Biochemist: This site on the toxin CcdB mixes charged side chains with exposed aromatic rings and backbone. How does an antibody Fv cover the greasy parts while satisfying the polar ones?

The target is MKRFEVWKLATGDQPEQLVLVLQSERIDQIRTIVVAPLRPSTANLVIEKLTPQLSVQGTAYVALIPLMSAVDRRELIEKVDHAGQFDYEIMAALDRLFTGL

The starting Fv is VH: DVQLQESGPSLVKPSQTLSLTCSVTGDSIDDGAWSWIRKFPGNRLEYMGYVSYDGVTNYNPSLKSRISITRDTSKNQYYLDLNSVTTEDTATYYCANDGLRYWGQGTLVTVSA VL: DIVLTQSPATLSVTPGNSVSLSCRASQSILKFLHWYQQKSHESPRLLIKAADSLMSGIPSRFSGSGSGTDFTLSINSVETEDFGMYFCQQNLSYPFTFGGGTKLEIK

Structure prediction before any mutation:
Amino acid sequence: MKRFEVWKLATGDQPEQLVLVLQSERIDQIRTIVVAPLRPSTANLVIEKLTPQLSVQGTAYVALIPLMSAVDRRELIEKVDHAGQFDYEIMAALDRLFTGL
Amino acid sequence: DVQLQESGPSLVKPSQTLSLTCSVTGDSIDDGAWSWIRKFPGNRLEYMGYVSYDGVTNYNPSLKSRISITRDTSKNQYYLDLNSVTTEDTATYYCANDGLRYWGQGTLVTVSA
Amino acid sequence: DIVLTQSPATLSVTPGNSVSLSCRASQSILKFLHWYQQKSHESPRLLIKAADSLMSGIPSRFSGSGSGTDFTLSINSVETEDFGMYFCQQNLSYPFTFGGGTKLEIK
Repeated sequence: MKRFEVWKLATGDQPEQLVLVLQSERIDQIRTIVVAPLRPSTANLVIEKLTPQLSVQGTAYVALIPLMSAVDRRELIEKVDHAGQFDYEIMAALDRLFTGL
Repeated sequence: DVQLQESGPSLVKPSQTLSLTCSVTGDSIDDGAWSWIRKFPGNRLEYMGYVSYDGVTNYNPSLKSRISITRDTSKNQYYLDLNSVTTEDTATYYCANDGLRYWGQGTLVTVSA
Repeated sequence: DIVLTQSPATLSVTPGNSVSLSCRASQSILKFLHWYQQKSHESPRLLIKAADSLMSGIPSRFSGSGSGTDFTLSINSVETEDFGMYFCQQNLSYPFTFGGGTKLEIK
């Protein structure tokens, strides 16, 4: 699992949830991995510079960076895309979340 | 810090294969996706395709039967092969990173008999 | 393919005046629209991402606006270094596409 990959998260019997991997693949000594939820893009989910918009297989999503969490790596069941083209926006959102700048 | 540099022949004959190399410094091609873009005479830009860190490729459908993008991670280089070229393939060819933020300087390739 | 139409094709301006460049998409691309500058003998330079996010190191006289199908790049008080080609680009879906460009030239 590499940083900025988009994966399906195991959700029992619920519709599949997509997550964005935020953690560097170089930090693999722990069972968990830090991810942010992706939600279909709507105006109500956008917070200026904190919730970047991504395209995943041609569909627009919002990355909910402020709602990041650690999940067990085994809960990531299928890689669906890589969002590396949005690395600038994702890193800017992380910087703003942690520094306020 | 990321720098990209195109290299290859500046003149290619019709029906031959155009082959270019992009050399990357300041980042690893084992991360992200790595693109080729060309600019025709008259300032029209065309996105050609990419190769990703895991070897997955995505090609512009207009080029799908003729294009191949490959990589060599040991050299930190990726490559463009465009088969069966015509004079309409005359363009300046750029390599660029995933977000198209960092571009090479471009190399003009002329297809002429 | 998503077609991006830029207008005008050429824009002549006296330094110190302000200008607006238009990019229109053939279908909604939300905010997946980016602006590039290309001066003679240089590679494209990314100015604005996601319609309105100014890249680090780009002068504040550049700004972007729009969403959906209509987008604008504005340059407040044009400087002599600003002359060149301007392209819009979409990354909602592959293949990525570019506008035909607007040439900004001295009047």

Structural biologist: Every structure and outcome here is a model's prediction, plausible but untested by experiment. Numbering runs sequentially along each chain; H: and L: mark the heavy and light chains, and unprefixed residues are the target's.

Biochemist: Is H:Asp98 to Ile with L:Leu92 to Val worth synthesizing if my goal is higher predicted affinity?

Structural biologist: No, it is predicted to bind far worse. In CDR-H3, H:Asp98 lies against Gly84 and Gln85 and hydrogen-bonds to the Gln85 backbone, which an isoleucine side chain cannot do. In CDR-L3, the L:Leu92 backbone bonds to Ser55. The variant has no reliable pose, and either substitution could be responsible.

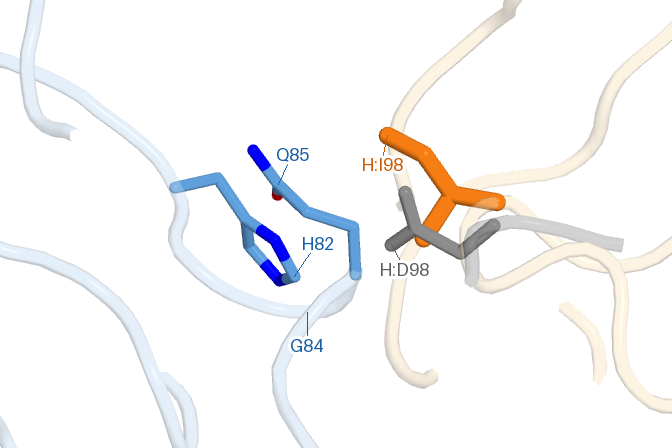
H:Asp98 to Ile near His82, Gly84 and Gln85, with the old side chain gray, the new one orange and target residues blue. Only one of the repeated predictions is pictured each time, with dashes for its possible hydrogen bonds; the text follows the consensus of the predictions, so the two can differ.

Biochemist: Is the binder improved by H:Ser52 to Leu?

Structural biologist: It appears so. This CDR-H2 serine makes no lasting contact, whereas leucine reaches His82, probably burying part of its ring. The variant becomes the parent.

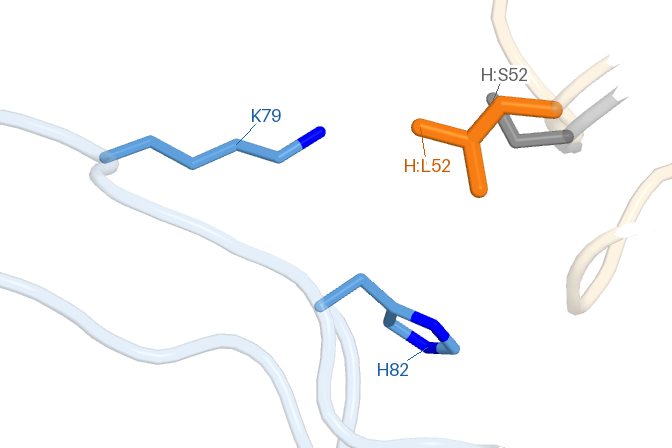
H:Ser52 to Leu beside Lys79 and His82.

Biochemist: Which direction does binding move with H:Gly32 to Ser and L:Phe32 to Ala?

Structural biologist: Sharply downward in the prediction, with no dependable pose. The CDR-H1 glycine has no stable contact, but L:Phe32 in CDR-L1 covers Gln53, Leu54, Ser55, Ala60 and Phe86. Alanine is probably too small for that patch, though the serine may also hurt.

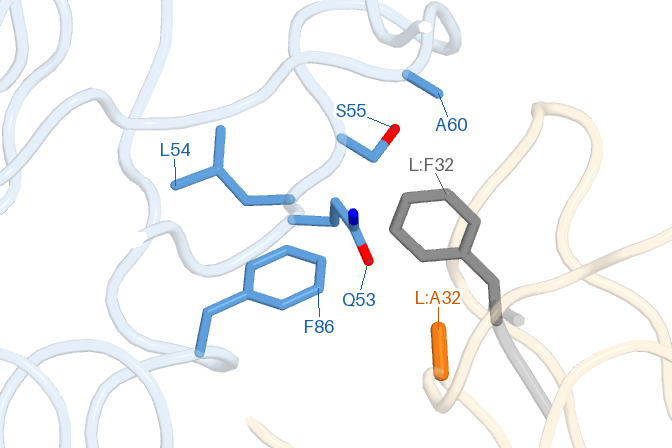
L:Phe32 to Ala facing Gln53, Leu54, Ser55, Ala60 and Phe86.

Biochemist: Is H:Tyr53 to Met, L:Phe32 to Ile and L:Lys49 to Tyr worth making?

Structural biologist: No, it is expected to bind much more weakly. H:Tyr53 in CDR-H2 hydrogen-bonds to Glu5 and Lys79, while the framework's L:Lys49 bonds to the Gln85 backbone and forms a salt bridge with Glu89. That hydroxyl and charge vanish along with the phenylalanine ring. No convincing pose emerges to apportion blame.

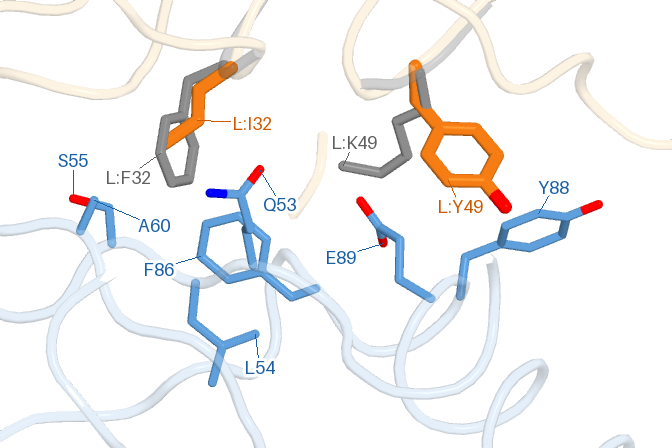
L:Phe32 to Ile and L:Lys49 to Tyr, overlaid on the parent's pose near Leu54, Phe86, Tyr88 and Glu89.

Biochemist: Does H:Asp54 to Asn improve the binder?

Structural biologist: It appears not; predicted binding worsens greatly. This CDR-H2 aspartate forms a salt bridge with Lys79. Asparagine has nearly the same shape but is neutral, and the model finds no settled pose, suggesting that the charge matters.

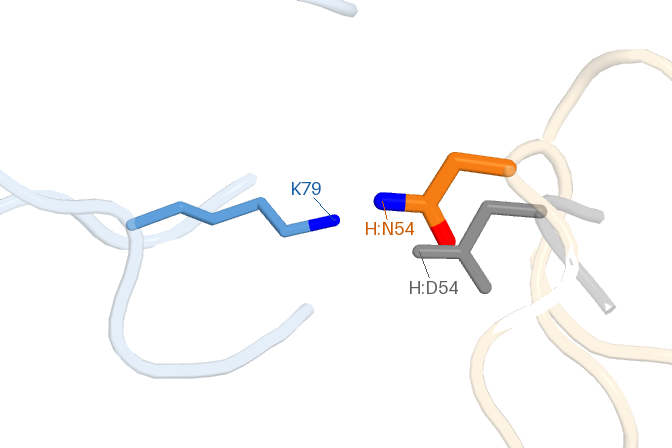
H:Asp54 to Asn beside Lys79.

Biochemist: Where does binding go with H:Asp31 to Ser and L:Leu30 to Val?

Structural biologist: Upward, by prediction, giving a new parent. H:Asp31 in CDR-H1 sits near Glu25, another negative charge, and serine plausibly relieves the repulsion without making contacts itself. In CDR-L1, leucine grazes Ser41, Gln53 and Ala60, and valine only the latter two. Their contributions cannot be separated.

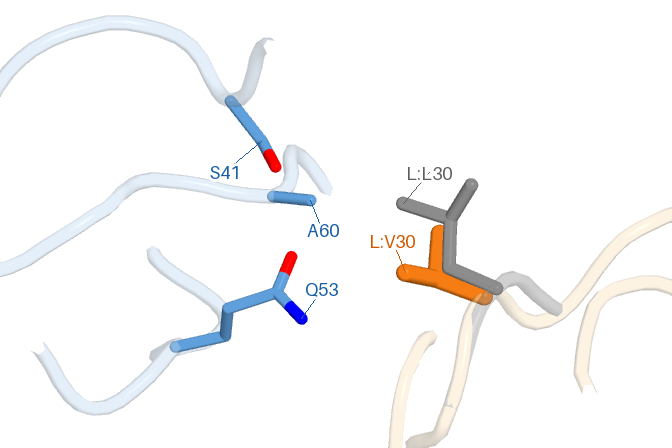
L:Leu30 to Val near Ser41, Gln53 and Ala60.

Biochemist: Is L:Phe96 to Trp worth synthesizing?

Structural biologist: Probably not; computed binding looks unchanged. Either ring merely brushes Gln85 from CDR-L3. L:Asn91 gains packing against Gln85, to no evident benefit.

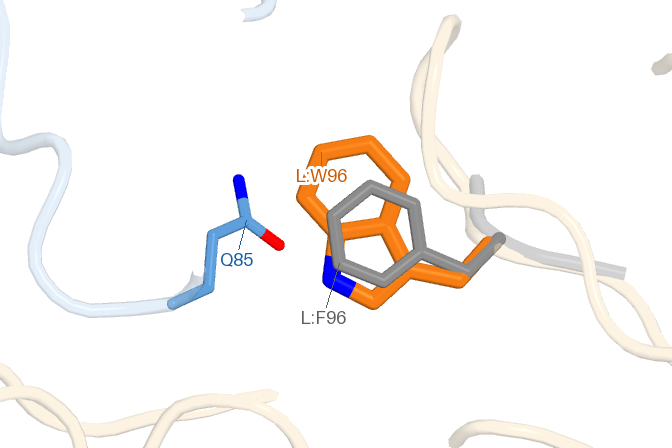
L:Phe96 to Trp beside Gln85.

Biochemist: Is the binder improved by L:Phe32 to Ile, L:Asn91 to Ser and L:Phe96 to Leu?

Structural biologist: It appears so, and all three carry forward. Isoleucine covers less than the ring but retains hydrophobic Leu54 and Phe86. In CDR-L3, serine preserves asparagine's hydrogen bond to Gln85 and packing on Phe86, and L:Leu96 still just skims Gln85. Meanwhile L:Val30 settles against Ala60, and L:Leu92 against Thr59 and Ala60. Perhaps the smaller side chains together let the loops sit closer.

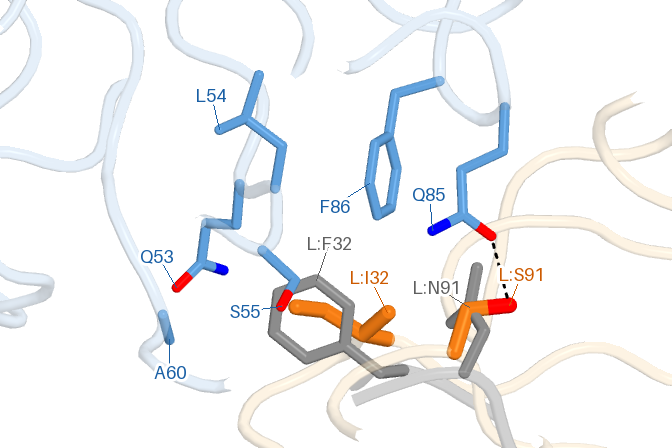
L:Phe32 to Ile and L:Asn91 to Ser among Leu54, Ala60, Gln85 and Phe86.

Biochemist: Which way does binding move with H:Asp98 to Leu, L:Met55 to Leu and L:Leu92 to Gln?

Structural biologist: Steeply downward, the model says, and it offers no trustworthy pose. The aspartate's bond to Gln85 is again at stake, as are L:Met55's packing on Tyr88 from CDR-L2 and L:Leu92's on Gly58, Thr59 and Ala60. Any could contribute.

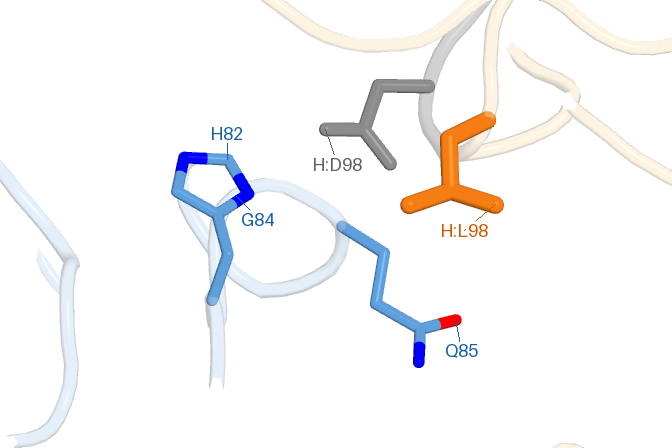
H:Asp98 to Leu, overlaid on the parent's pose near His82, Gly84 and Gln85.

Biochemist: Should I synthesize H:Leu52 to Thr with L:Ile32 to Val?

Structural biologist: No, it is predicted to bind far worse. Threonine hardly reaches His82, which leucine packs against, and valine keeps Phe86 but loses Leu54. Shortening both side chains seems to sacrifice useful buried surface.

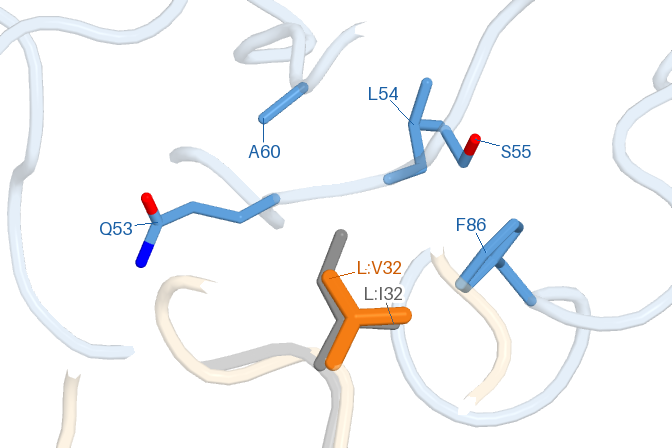
L:Ile32 to Val facing Leu54 and Phe86.

Biochemist: Do H:Asp54 to Asn and L:Val30 to Pro improve things?

Structural biologist: It appears not; modelled binding falls a long way. The salt bridge to Lys79 dwindles to a glancing contact. Proline keeps Ala60 but loses Gln53, and L:Ser91 leaves Phe86. L:Ile32 picks up Gln53 and the L:Leu54 backbone bonds to Tyr88, evidently without compensating. The asparagine alone could explain the drop.

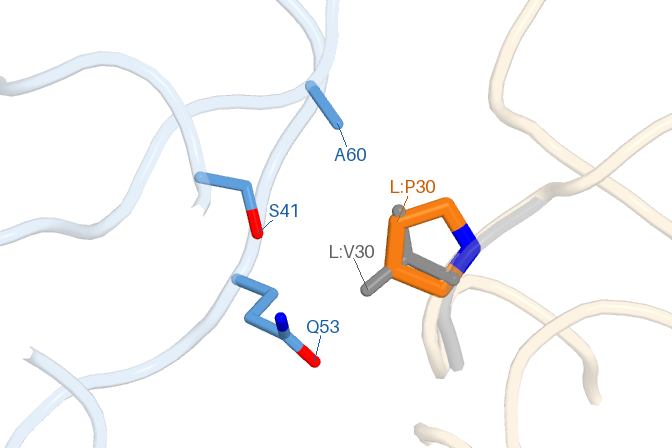
L:Val30 to Pro near Ser41, Gln53 and Ala60.

Biochemist: Which direction with H:Tyr53 to Asn and L:Ser91 to Met?

Structural biologist: Far downward, as modelled. Tyrosine packs against Lys2 and His82 and bonds to Glu5 and Lys79; the shorter asparagine only grazes Lys2, although H:Tyr50 now meets His82. Methionine packs on Gln85 and Phe86 but lacks serine's hydrogen bond. Lost polar contacts on either chain may be responsible.

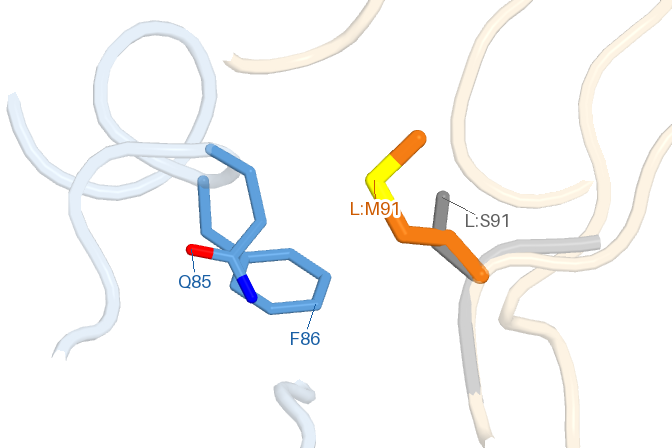
L:Ser91 to Met beside Gln85 and Phe86.

Biochemist: Is L:Ile32 to Leu worth making?

Structural biologist: Probably not; predicted binding looks about the same. Leucine adds Gln53 and Ser55 to Leu54 and Phe86, and the L:Lys31 backbone bonds to Gln53, but L:Ser91 loses its bond to Gln85. Gains and losses may cancel.

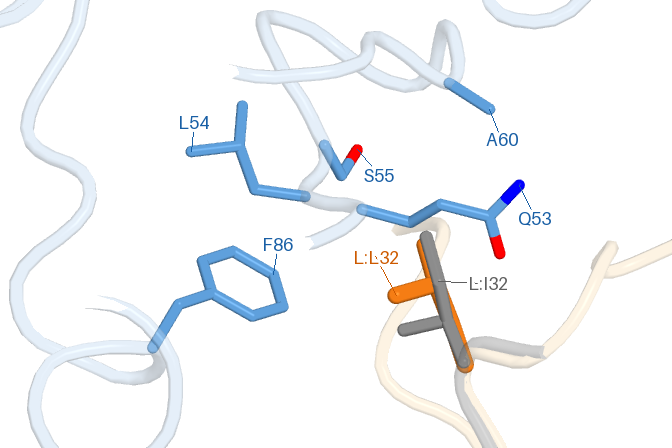
L:Ile32 to Leu facing Gln53, Leu54, Ser55 and Phe86.

Biochemist: Is the binder improved by H:Gly32 to Ser and L:Leu92 to Trp?

Structural biologist: It appears not; computed binding worsens drastically, with no credible pose. Glycine just brushes His82 and may leave little room for a side chain. Tryptophan may equally be too bulky where leucine meets Gly58, Thr59 and Ala60.

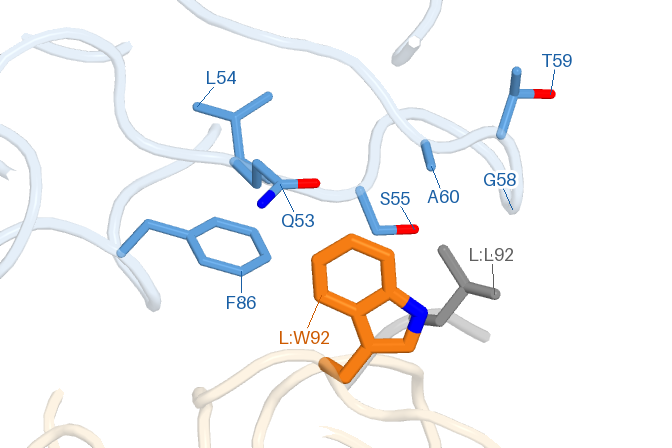
L:Leu92 to Trp near Ser55, Gly58, Thr59 and Ala60.

Biochemist: Where does L:Leu92 to Phe take binding?

Structural biologist: Downward, in the prediction. The ring keeps leucine's contacts, including the backbone bond to Ser55, and adds packing there. But L:Val30 loses Ala60 and L:Ser91 loses Phe86, suggesting that the extra bulk holds its neighbours off the target.

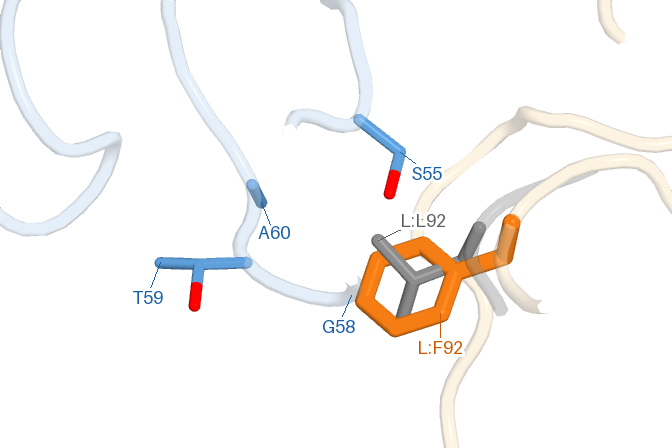
L:Leu92 to Phe against Ser55, Gly58, Thr59 and Ala60.

Biochemist: Is H:Asp98 to Gln with L:Leu92 to Lys worth synthesizing?

Structural biologist: No, it is expected to bind much worse. The pose shifts, and both positions abandon their partners, glutamine barely reaching Asp13 and lysine Pro15. L:Val30 loses Ala60, L:Ile32 loses Leu54, and H:Arg101 loses Tyr88. Either altered charge could unsettle the fit.

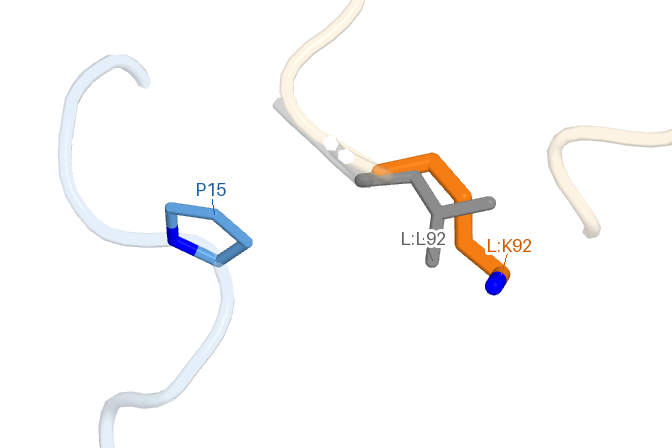
L:Leu92 to Lys near Pro15, with the parent overlaid on the new pose.

Biochemist: Does H:Asp30 to Glu improve the binder?

Structural biologist: It appears not; little changes. This CDR-H1 position bonds to Lys2 through its backbone, which either side chain seems to allow.

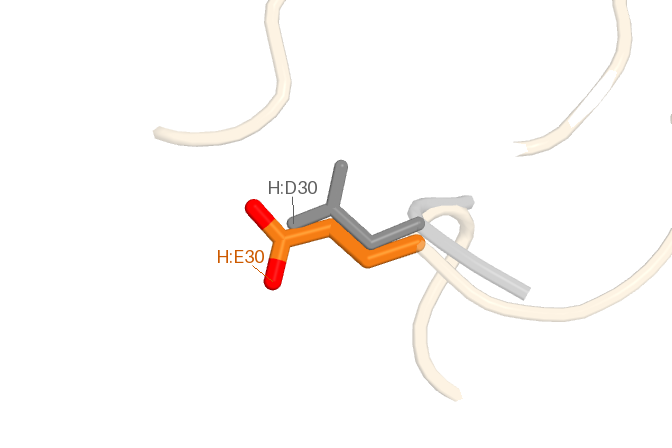
H:Asp30 to Glu, with no target residue close enough to draw.

Biochemist: Which direction does binding move with H:Asp54 to Asn and L:Ser93 to Ile?

Structural biologist: Strongly downward, by prediction, without a reliable pose. L:Ser93 in CDR-L3 has no persistent contact, and isoleucine's effect is unclear, since removing the charge opposite Lys79 is damaging by itself.

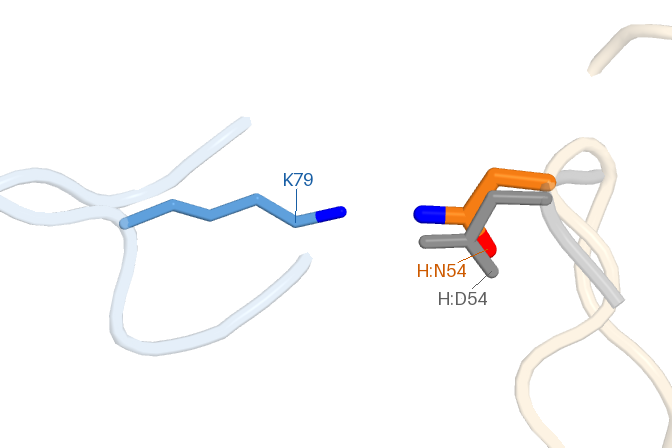
H:Asp54 to Asn, overlaid on the parent's pose beside Lys79.

Biochemist: Which design comes out best?

Structural biologist: The one combining H:Asp31 to Ser, H:Ser52 to Leu, L:Leu30 to Val, L:Phe32 to Ile, L:Asn91 to Ser and L:Phe96 to Leu. It is predicted to bind far better than the start, with a confidently modelled interface.

Its sequence is VH: DVQLQESGPSLVKPSQTLSLTCSVTGDSIDSGAWSWIRKFPGNRLEYMGYVLYDGVTNYNPSLKSRISITRDTSKNQYYLDLNSVTTEDTATYYCANDGLRYWGQGTLVTVSA VL: DIVLTQSPATLSVTPGNSVSLSCRASQSIVKILHWYQQKSHESPRLLIKAADSLMSGIPSRFSGSGSGTDFTLSINSVETEDFGMYFCQQSLSYPLTFGGGTKLEIK

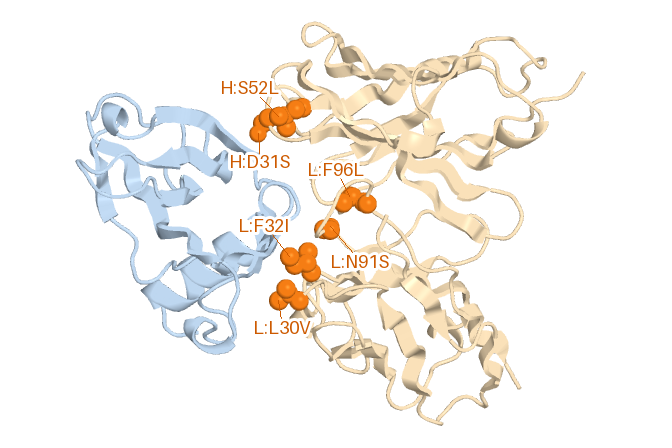
The final complex, with the target pale blue, the binder pale orange and side chains that differ from the start as orange spheres.

Biochemist: So what does this target want?

Structural biologist: The predictions favor a negative charge at H:54 for Lys79 and leucine at H:52 for His82. They also support keeping H:Tyr53 for Glu5 and Lys79, H:Asp98 for the Gln85 backbone, and L:Lys49 for Glu89, though these are only ever changed alongside other residues.

On the light chain they favor moderate hydrophobic side chains: isoleucine or leucine at L:32 against Leu54 and Phe86, and leucine at L:92 against Gly58, Thr59 and Ala60. A small hydrogen-bonding residue at L:91 suits Gln85.

They argue against neutralizing H:Asp54 or putting an aromatic ring at L:92 and, more tentatively, against an acid at H:31, serine at H:32, or anything shorter at H:52 and L:32.